A histidine near the end of a helix, with an arginine on one side and a glycine on the other, marks the site on our target, a DUF1330 domain-containing protein from Pseudomonadota. Facing it is a 123-residue nanobody, which makes contact through all three binding loops (CDR1, CDR2 and CDR3) and parts of its framework.

The target: MPAAYMIVQIKITREEGWPEYRQKVAELFARHGGRHLVRGGPVEVLEGSYDGRRLVIFEFPSMDVIRSVWDSPDYAEVKKLREGAGELDVWAVPGV

The starting nanobody: EVQLVESGGGVVQPGGSLRLSCAASGFTDNNYASYWYRQAAGIERELIAAISPDGSTFYVDSVKGRFTISRDNSENTMYLQMNSLRAEDTGLYYCARIQPLPGLGPDSTKMIWGQGTLVTVSS

Predicted starting complex, target first:
Amino acid sequence: MPAAYMIVQIKITREEGWPEYRQKVAELFARHGGRHLVRGGPVEVLEGSYDGRRLVIFEFPSMDVIRSVWDSPDYAEVKKLREGAGELDVWAVPGV
Amino acid sequence: EVQLVESGGGVVQPGGSLRLSCAASGFTDNNYASYWYRQAAGIERELIAAISPDGSTFYVDSVKGRFTISRDNSENTMYLQMNSLRAEDTGLYYCARIQPLPGLGPDSTKMIWGQGTLVTVSS
């Protein structure tokens, strides 16, 4: 099965809770084989437009693993730490 | 060297039960999630259940309420209790576990697979 990628675009609207969220989500995702490939580094626009949100990309062993962790009770608890505190899009895509 | 070995597969009638075991050896860290997959003939492997190190579980809808994943940390063994088996549950059942591979770069991991155990549900 190919590796899969969780792509996150974030605008933080309230700072409280985010440091703990980042720590706990990284620990949780690592237990499921997730690792950071991109962690909010500067975006260089080569064509088109970019909305300015922070970009984070995780690699996971497969799409199935991403779904199992995203839908887990563990993630539901961690997600509360950022609830209402950001504008996010989160996508999962298979690699090759 | 790490290894996963499944056992407990067999032939069972519809409505029957089986318990699969997955014995792990050689793993140096137990802080990673473990998984059951199944593969029917001509189909890609599908995830059916997961268990995290803290015991949190996940099931796909097709097995929810019928299958129970569990783990015995003292024995390095994971189980899948399968009840109310149906013909569509026939297939090769694999256990899998995340293994860190630091020699391949920081934060690198690999999914370690067992050999599979065959479950046949037929009259």

All structures and outcomes here are computed predictions, unverified by experiment. Each variant makes one edit to the parent, meaning the best nanobody so far, and residues are numbered sequentially along each chain.

In CDR2, Ser52 hydrogen-bonds to the target's Asp74. Is Ser52 to Tyr likely to make the binder stickier? No, it is predicted to be far less sticky. No reliable binding arrangement emerges, perhaps because the ring cannot fit where a small hydroxyl does.

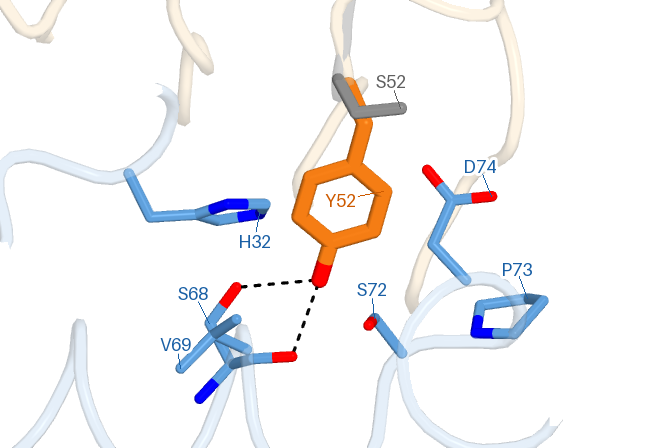
Ser52 to Tyr, with the old side chain gray, the new one orange, and target residues including Ser72 and Asp74 blue. Dashes in these pictures mark polar contacts in a single prediction; the discussion ignores those that don't recur across predictions.

Does Ser52 to Lys, which offers that same aspartate a positive charge, damage binding? It does; predicted binding suffers badly. The complex becomes uncertain, suggesting that opposite charge cannot compensate for a long side chain here.

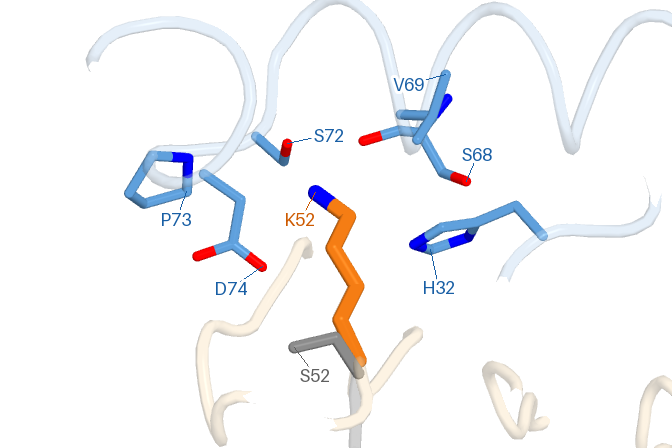
Ser52 to Lys, laid onto the parent's pose, near target Ser72, Pro73 and Asp74.

Asn31 in CDR1 only grazes the target's Arg31. Is Asn31 to Asp better, worse or a tie? A predicted tie, so the parent stays. The aspartate also makes little contact, probably too little for its charge to matter.

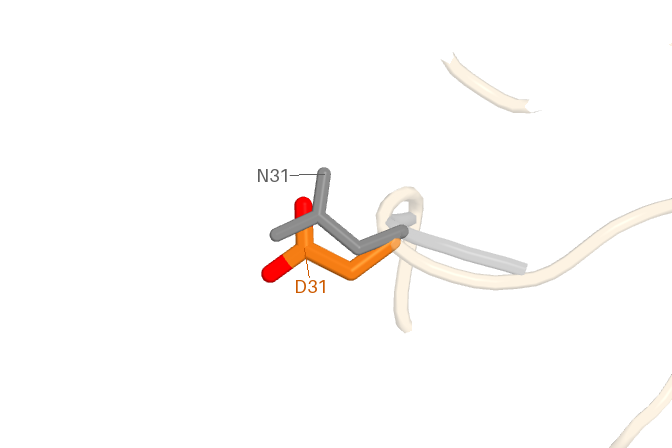
Asn31 to Asp, with no target residue close enough to draw.

Tyr35 in CDR1 hydrogen-bonds to the target's His32 and rests against its Val65. Does Tyr35 to Phe represent an improvement? No, a predicted regression, with no dependable placement of the binder. Phenylalanine keeps the ring but lacks the hydroxyl, which points to the lost hydrogen bond.

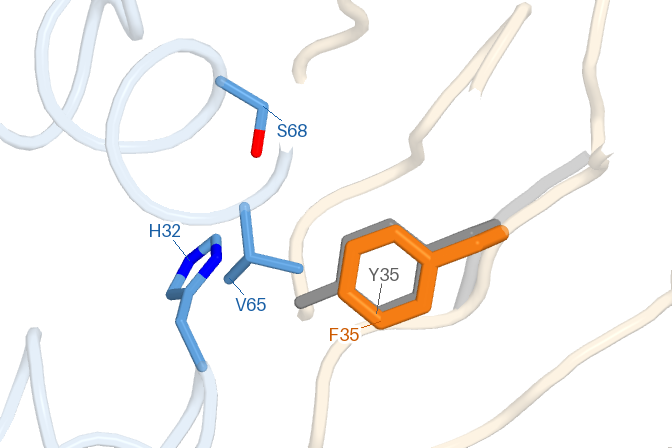
Tyr35 to Phe, with target His32, Val65 and Ser68.

Ile98 in CDR3 nestles against the target's His32, Gly33 and Pro61. Is Ile98 to Val likely to be stickier? No, likely far less sticky, and the modelled fit is unreliable. Valine is just one carbon smaller, so this spot may need filling precisely.

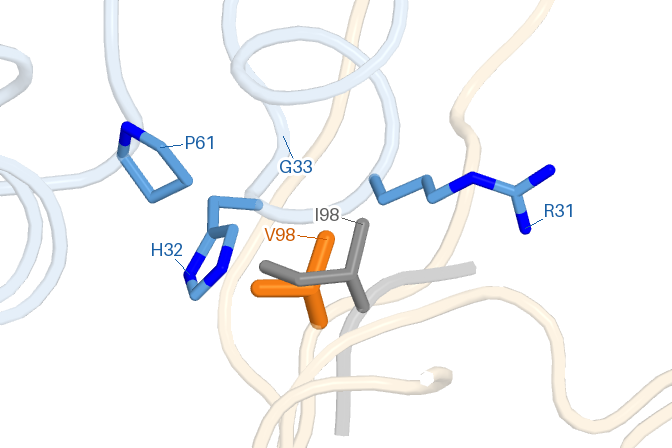
Ile98 to Val, among target Arg31, His32, Gly33 and Pro61.

Further along CDR3, Ser108 brushes the target's Arg35. Does Ser108 to Thr damage binding? It does; computed binding suffers, and the binder's position becomes doubtful. So faint a contact does not explain the loss.

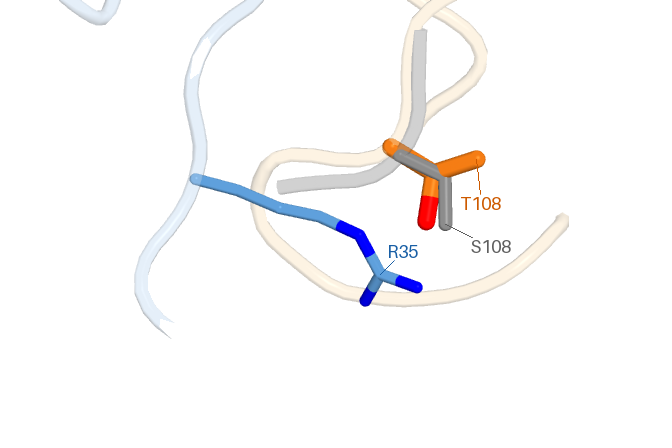
Ser108 to Thr, beside target Arg35.

Ala33 in CDR1 lies against the target's His32 and shares a backbone-to-backbone hydrogen bond with its Arg31. Is Ala33 to Asn better, worse or a tie? Far worse, by prediction, with no convincing complex. A larger side chain probably pushes the two backbones apart.

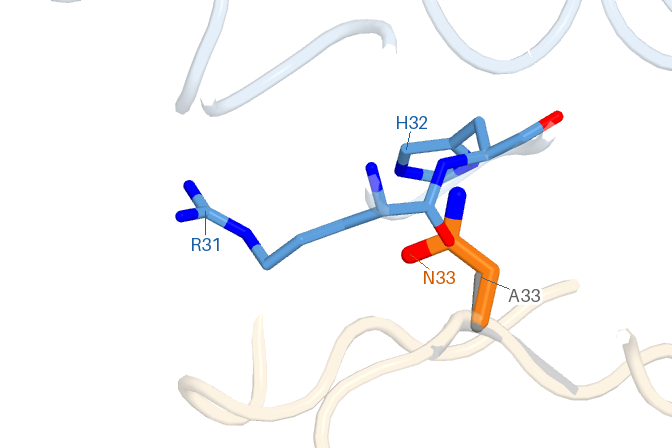
Ala33 to Asn, overlaid on the parent's pose, with target Arg31 and His32.

Does Tyr35 to Gln, which changes the partner of the target's His32 and Val65, improve binding? No, it is a large predicted regression, and the docking is unresolved. Glutamine can form hydrogen bonds, but presumably lacks the ring's reach and flat packing surface.

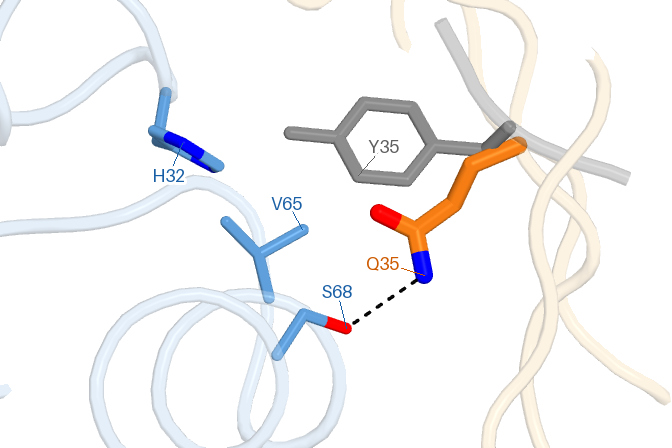
Tyr35 to Gln, near target His32, Val65 and Ser68.

Is Tyr35 to His, offering those same target residues a polar ring, likely to make the binder stickier? No, it is expected to be less sticky, though the loss is smaller than with glutamine. The geometry is uncertain, but a ring may preserve some packing while falling short of tyrosine's hydrogen bond.

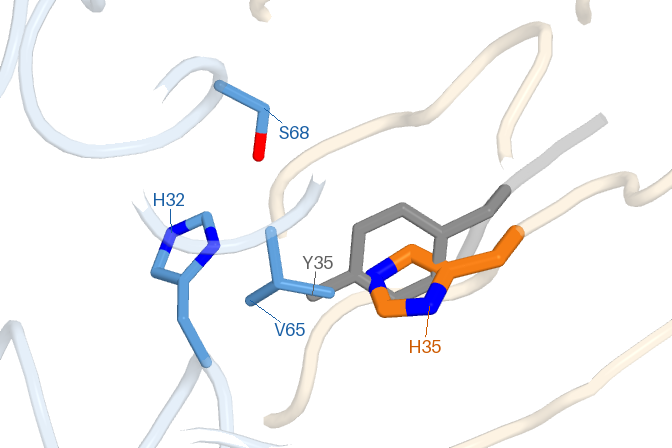
Tyr35 to His, alongside target His32, Val65 and Ser68.

Asp107 in CDR3 leans on the target's Arg35. Does Asp107 to Gly damage binding? It doesn't; predicted binding improves, and this variant becomes the parent. Glycine hardly reaches the arginine, so contacts do not explain the gain. Its flexible backbone may let the loop settle more comfortably.

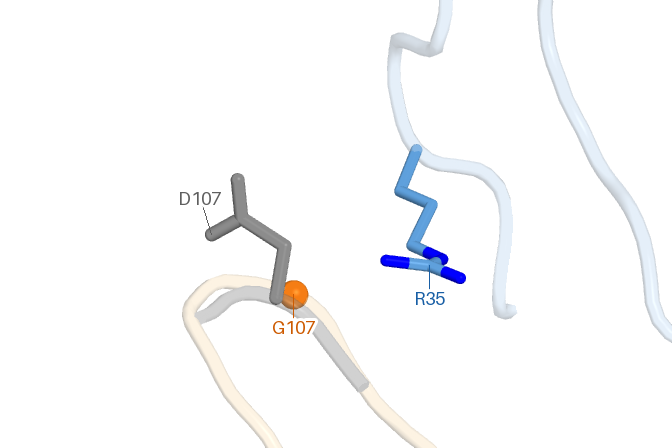
Asp107 to Gly, next to target Arg35.

Tyr32 in CDR1 lies against the target's Arg31. Is Tyr32 to Ile better, worse or a tie? Far worse in the prediction, which yields no trustworthy arrangement. A broad aromatic face probably suits the arginine better than a branched hydrocarbon does.

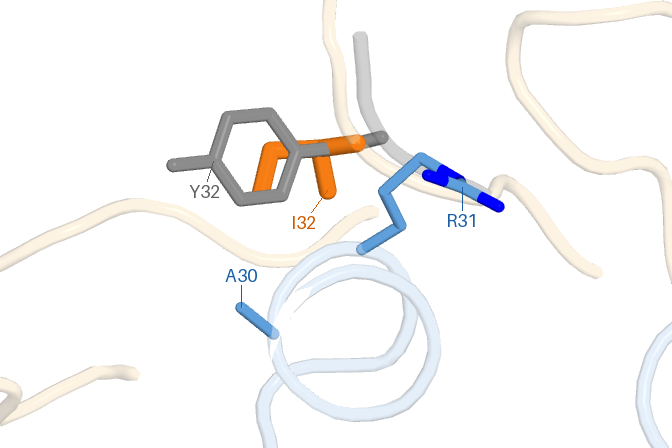
Tyr32 to Ile, with target Ala30 and Arg31.

The parent's Gly107 skims the target's Arg35. Does Gly107 to Asn represent an improvement? No, a computed regression. Asparagine makes equally little contact and, like the similarly shaped aspartate, may restrict the loop without enough in return.

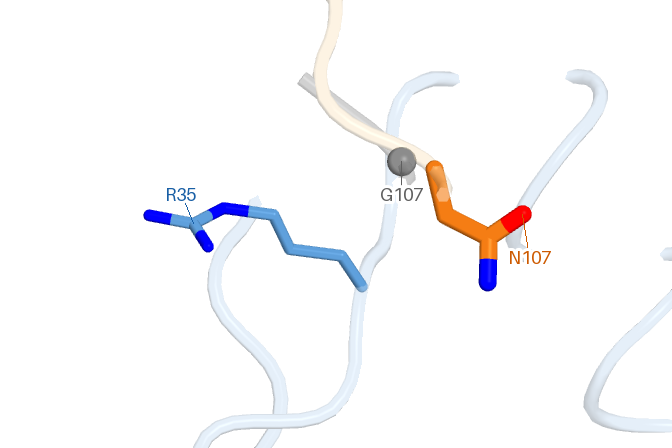
Gly107 to Asn, beside target Arg35.

Is Tyr35 to Asn, shortening the side chain that meets the target's His32 and Val65, likely to be stickier? No, it is predicted to be far less sticky. The binder finds no clear seat, plausibly because this small amide replaces neither the ring nor its distant hydroxyl.

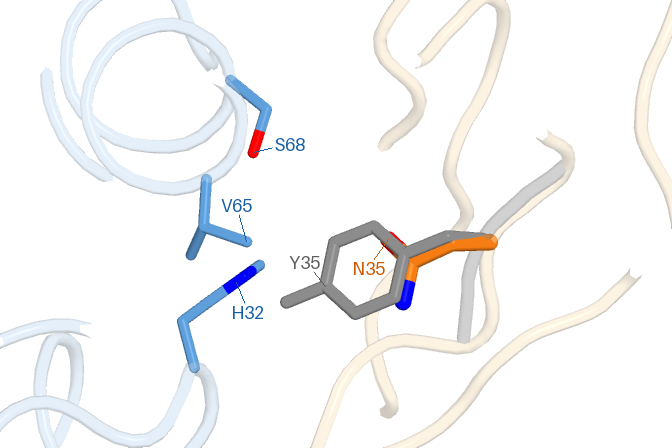
Tyr35 to Asn, laid onto the parent's pose, with target His32, Val65 and Ser68.

Pro53 in CDR2 presses against the target's Arg31. Does Pro53 to Ala damage binding? It does; modelled binding suffers. Alanine scarcely meets the arginine, although the binder's Ser56 picks up contact with the target's Asp74. Proline's ring likely supplies both packing and loop stiffness.

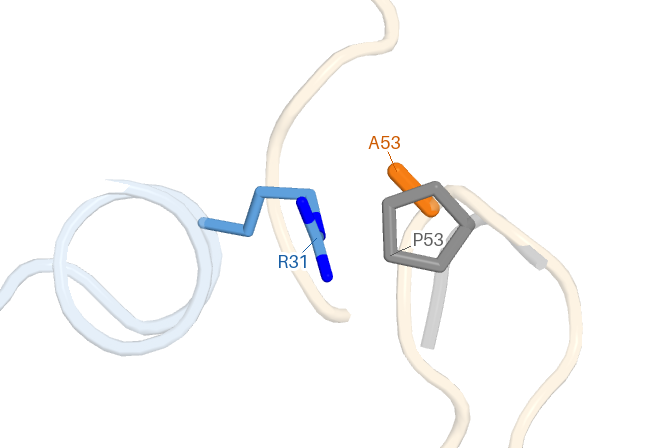
Pro53 to Ala, near target Arg31.

Next door, Asp54 holds its negative charge close to the target's Asp74. Is Asp54 to Ser better, worse or a tie? Far better, by prediction, and it joins Gly107 in the new parent. Ser54 hydrogen-bonds to that aspartate, while the binder's Ser56 now rests against it and bonds to its backbone. The likely reason is that removing repulsion lets CDR2 settle in, with hydroxyls donating hydrogen bonds to the acidic residue.

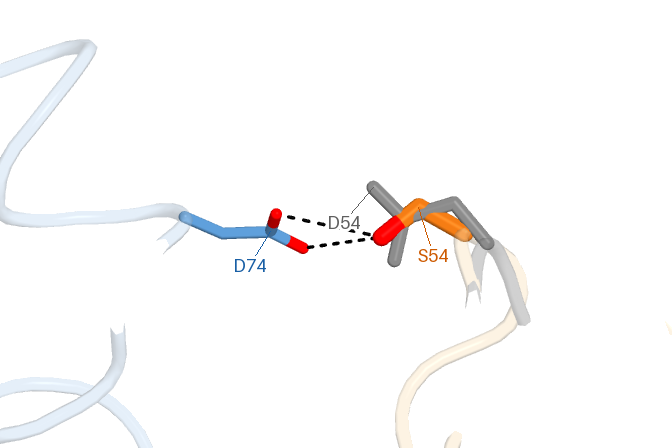
Asp54 to Ser, with target Asp74.

Back in CDR3, Gly107 still has only a glancing contact with the target's Arg35. Does Gly107 to Glu improve binding? No; predicted binding is neither better nor worse, so glycine stays. Glutamate lies against the arginine and hydrogen-bonds to both the backbone and side chain of the target's His36. The binder's Tyr32 and Met111 also gain contacts with the target's Ala30 and Pro61, respectively. These gains may merely offset lost flexibility and the cost of drawing a charge out of water.

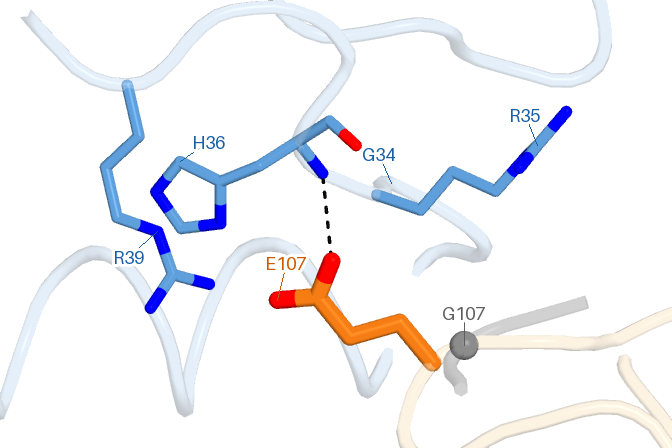
Gly107 to Glu, among target Gly34, Arg35, His36 and Arg39.

Is Ile98 to Pro, at the contact with the target's His32, Gly33 and Pro61, likely to make the binder stickier? No, it is expected to be far less sticky, with no well-defined complex. Like valine, proline offers less bulk, and it may also distort the base of CDR3.

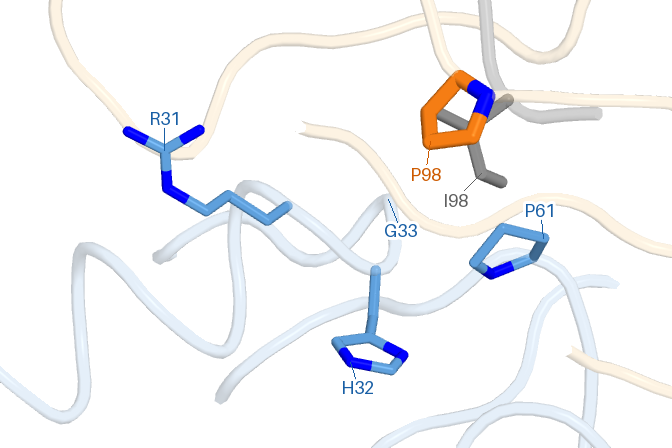
Ile98 to Pro, near target Arg31, His32, Gly33 and Pro61.

Ser52 still hydrogen-bonds to the target's Asp74. With serine now at binder position 54, does Ser52 to Lys damage binding? It does; predicted binding again suffers badly, and the binder cannot be placed with confidence. Failure in both settings suggests that the problem is lysine's own fit.

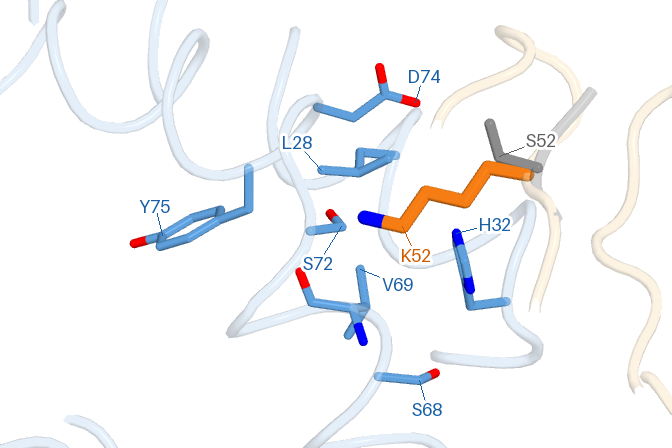
Ser52 to Lys, overlaid on the parent's pose, with target residues including His32, Asp74 and Tyr75.

The best design overall carries Asp107 to Gly and Asp54 to Ser. It is predicted to bind far better than the start, with moderate confidence in its modelled interface.

Its sequence: EVQLVESGGGVVQPGGSLRLSCAASGFTDNNYASYWYRQAAGIERELIAAISPSGSTFYVDSVKGRFTISRDNSENTMYLQMNSLRAEDTGLYYCARIQPLPGLGPGSTKMIWGQGTLVTVSS

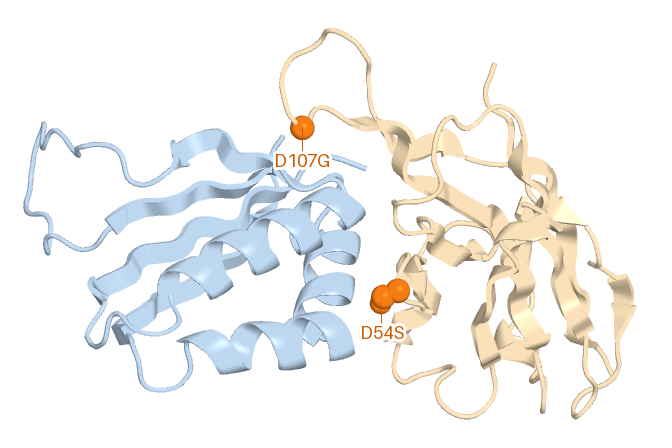
The final complex, with the target pale blue, the binder pale orange, and the edits Asp54 to Ser and Asp107 to Gly as orange spheres.

Around the target's Arg31 and His32, the predictions favor a close fit from the binder: aromatic Tyr32 and rigid Pro53 against the arginine, small Ala33 where the backbones meet, the full hydrophobic bulk of Ile98, and both the ring and hydroxyl of Tyr35. The binder's Tyr37, Leu47, Phe58, Thr109 and Trp113 add packing, though no variant tests them. At binder position 107, glycine and glutamate fare about equally, while aspartate and asparagine trail glycine.

Around the target's Asp74, the predictions favor small, neutral hydrogen-bond donors, supplied here by serines at binder positions 52, 54 and 56. They argue against a negative charge facing that aspartate, a bulky residue at 52 even when its charge looks complementary, and any trimming of the side chains that enclose the target's histidine.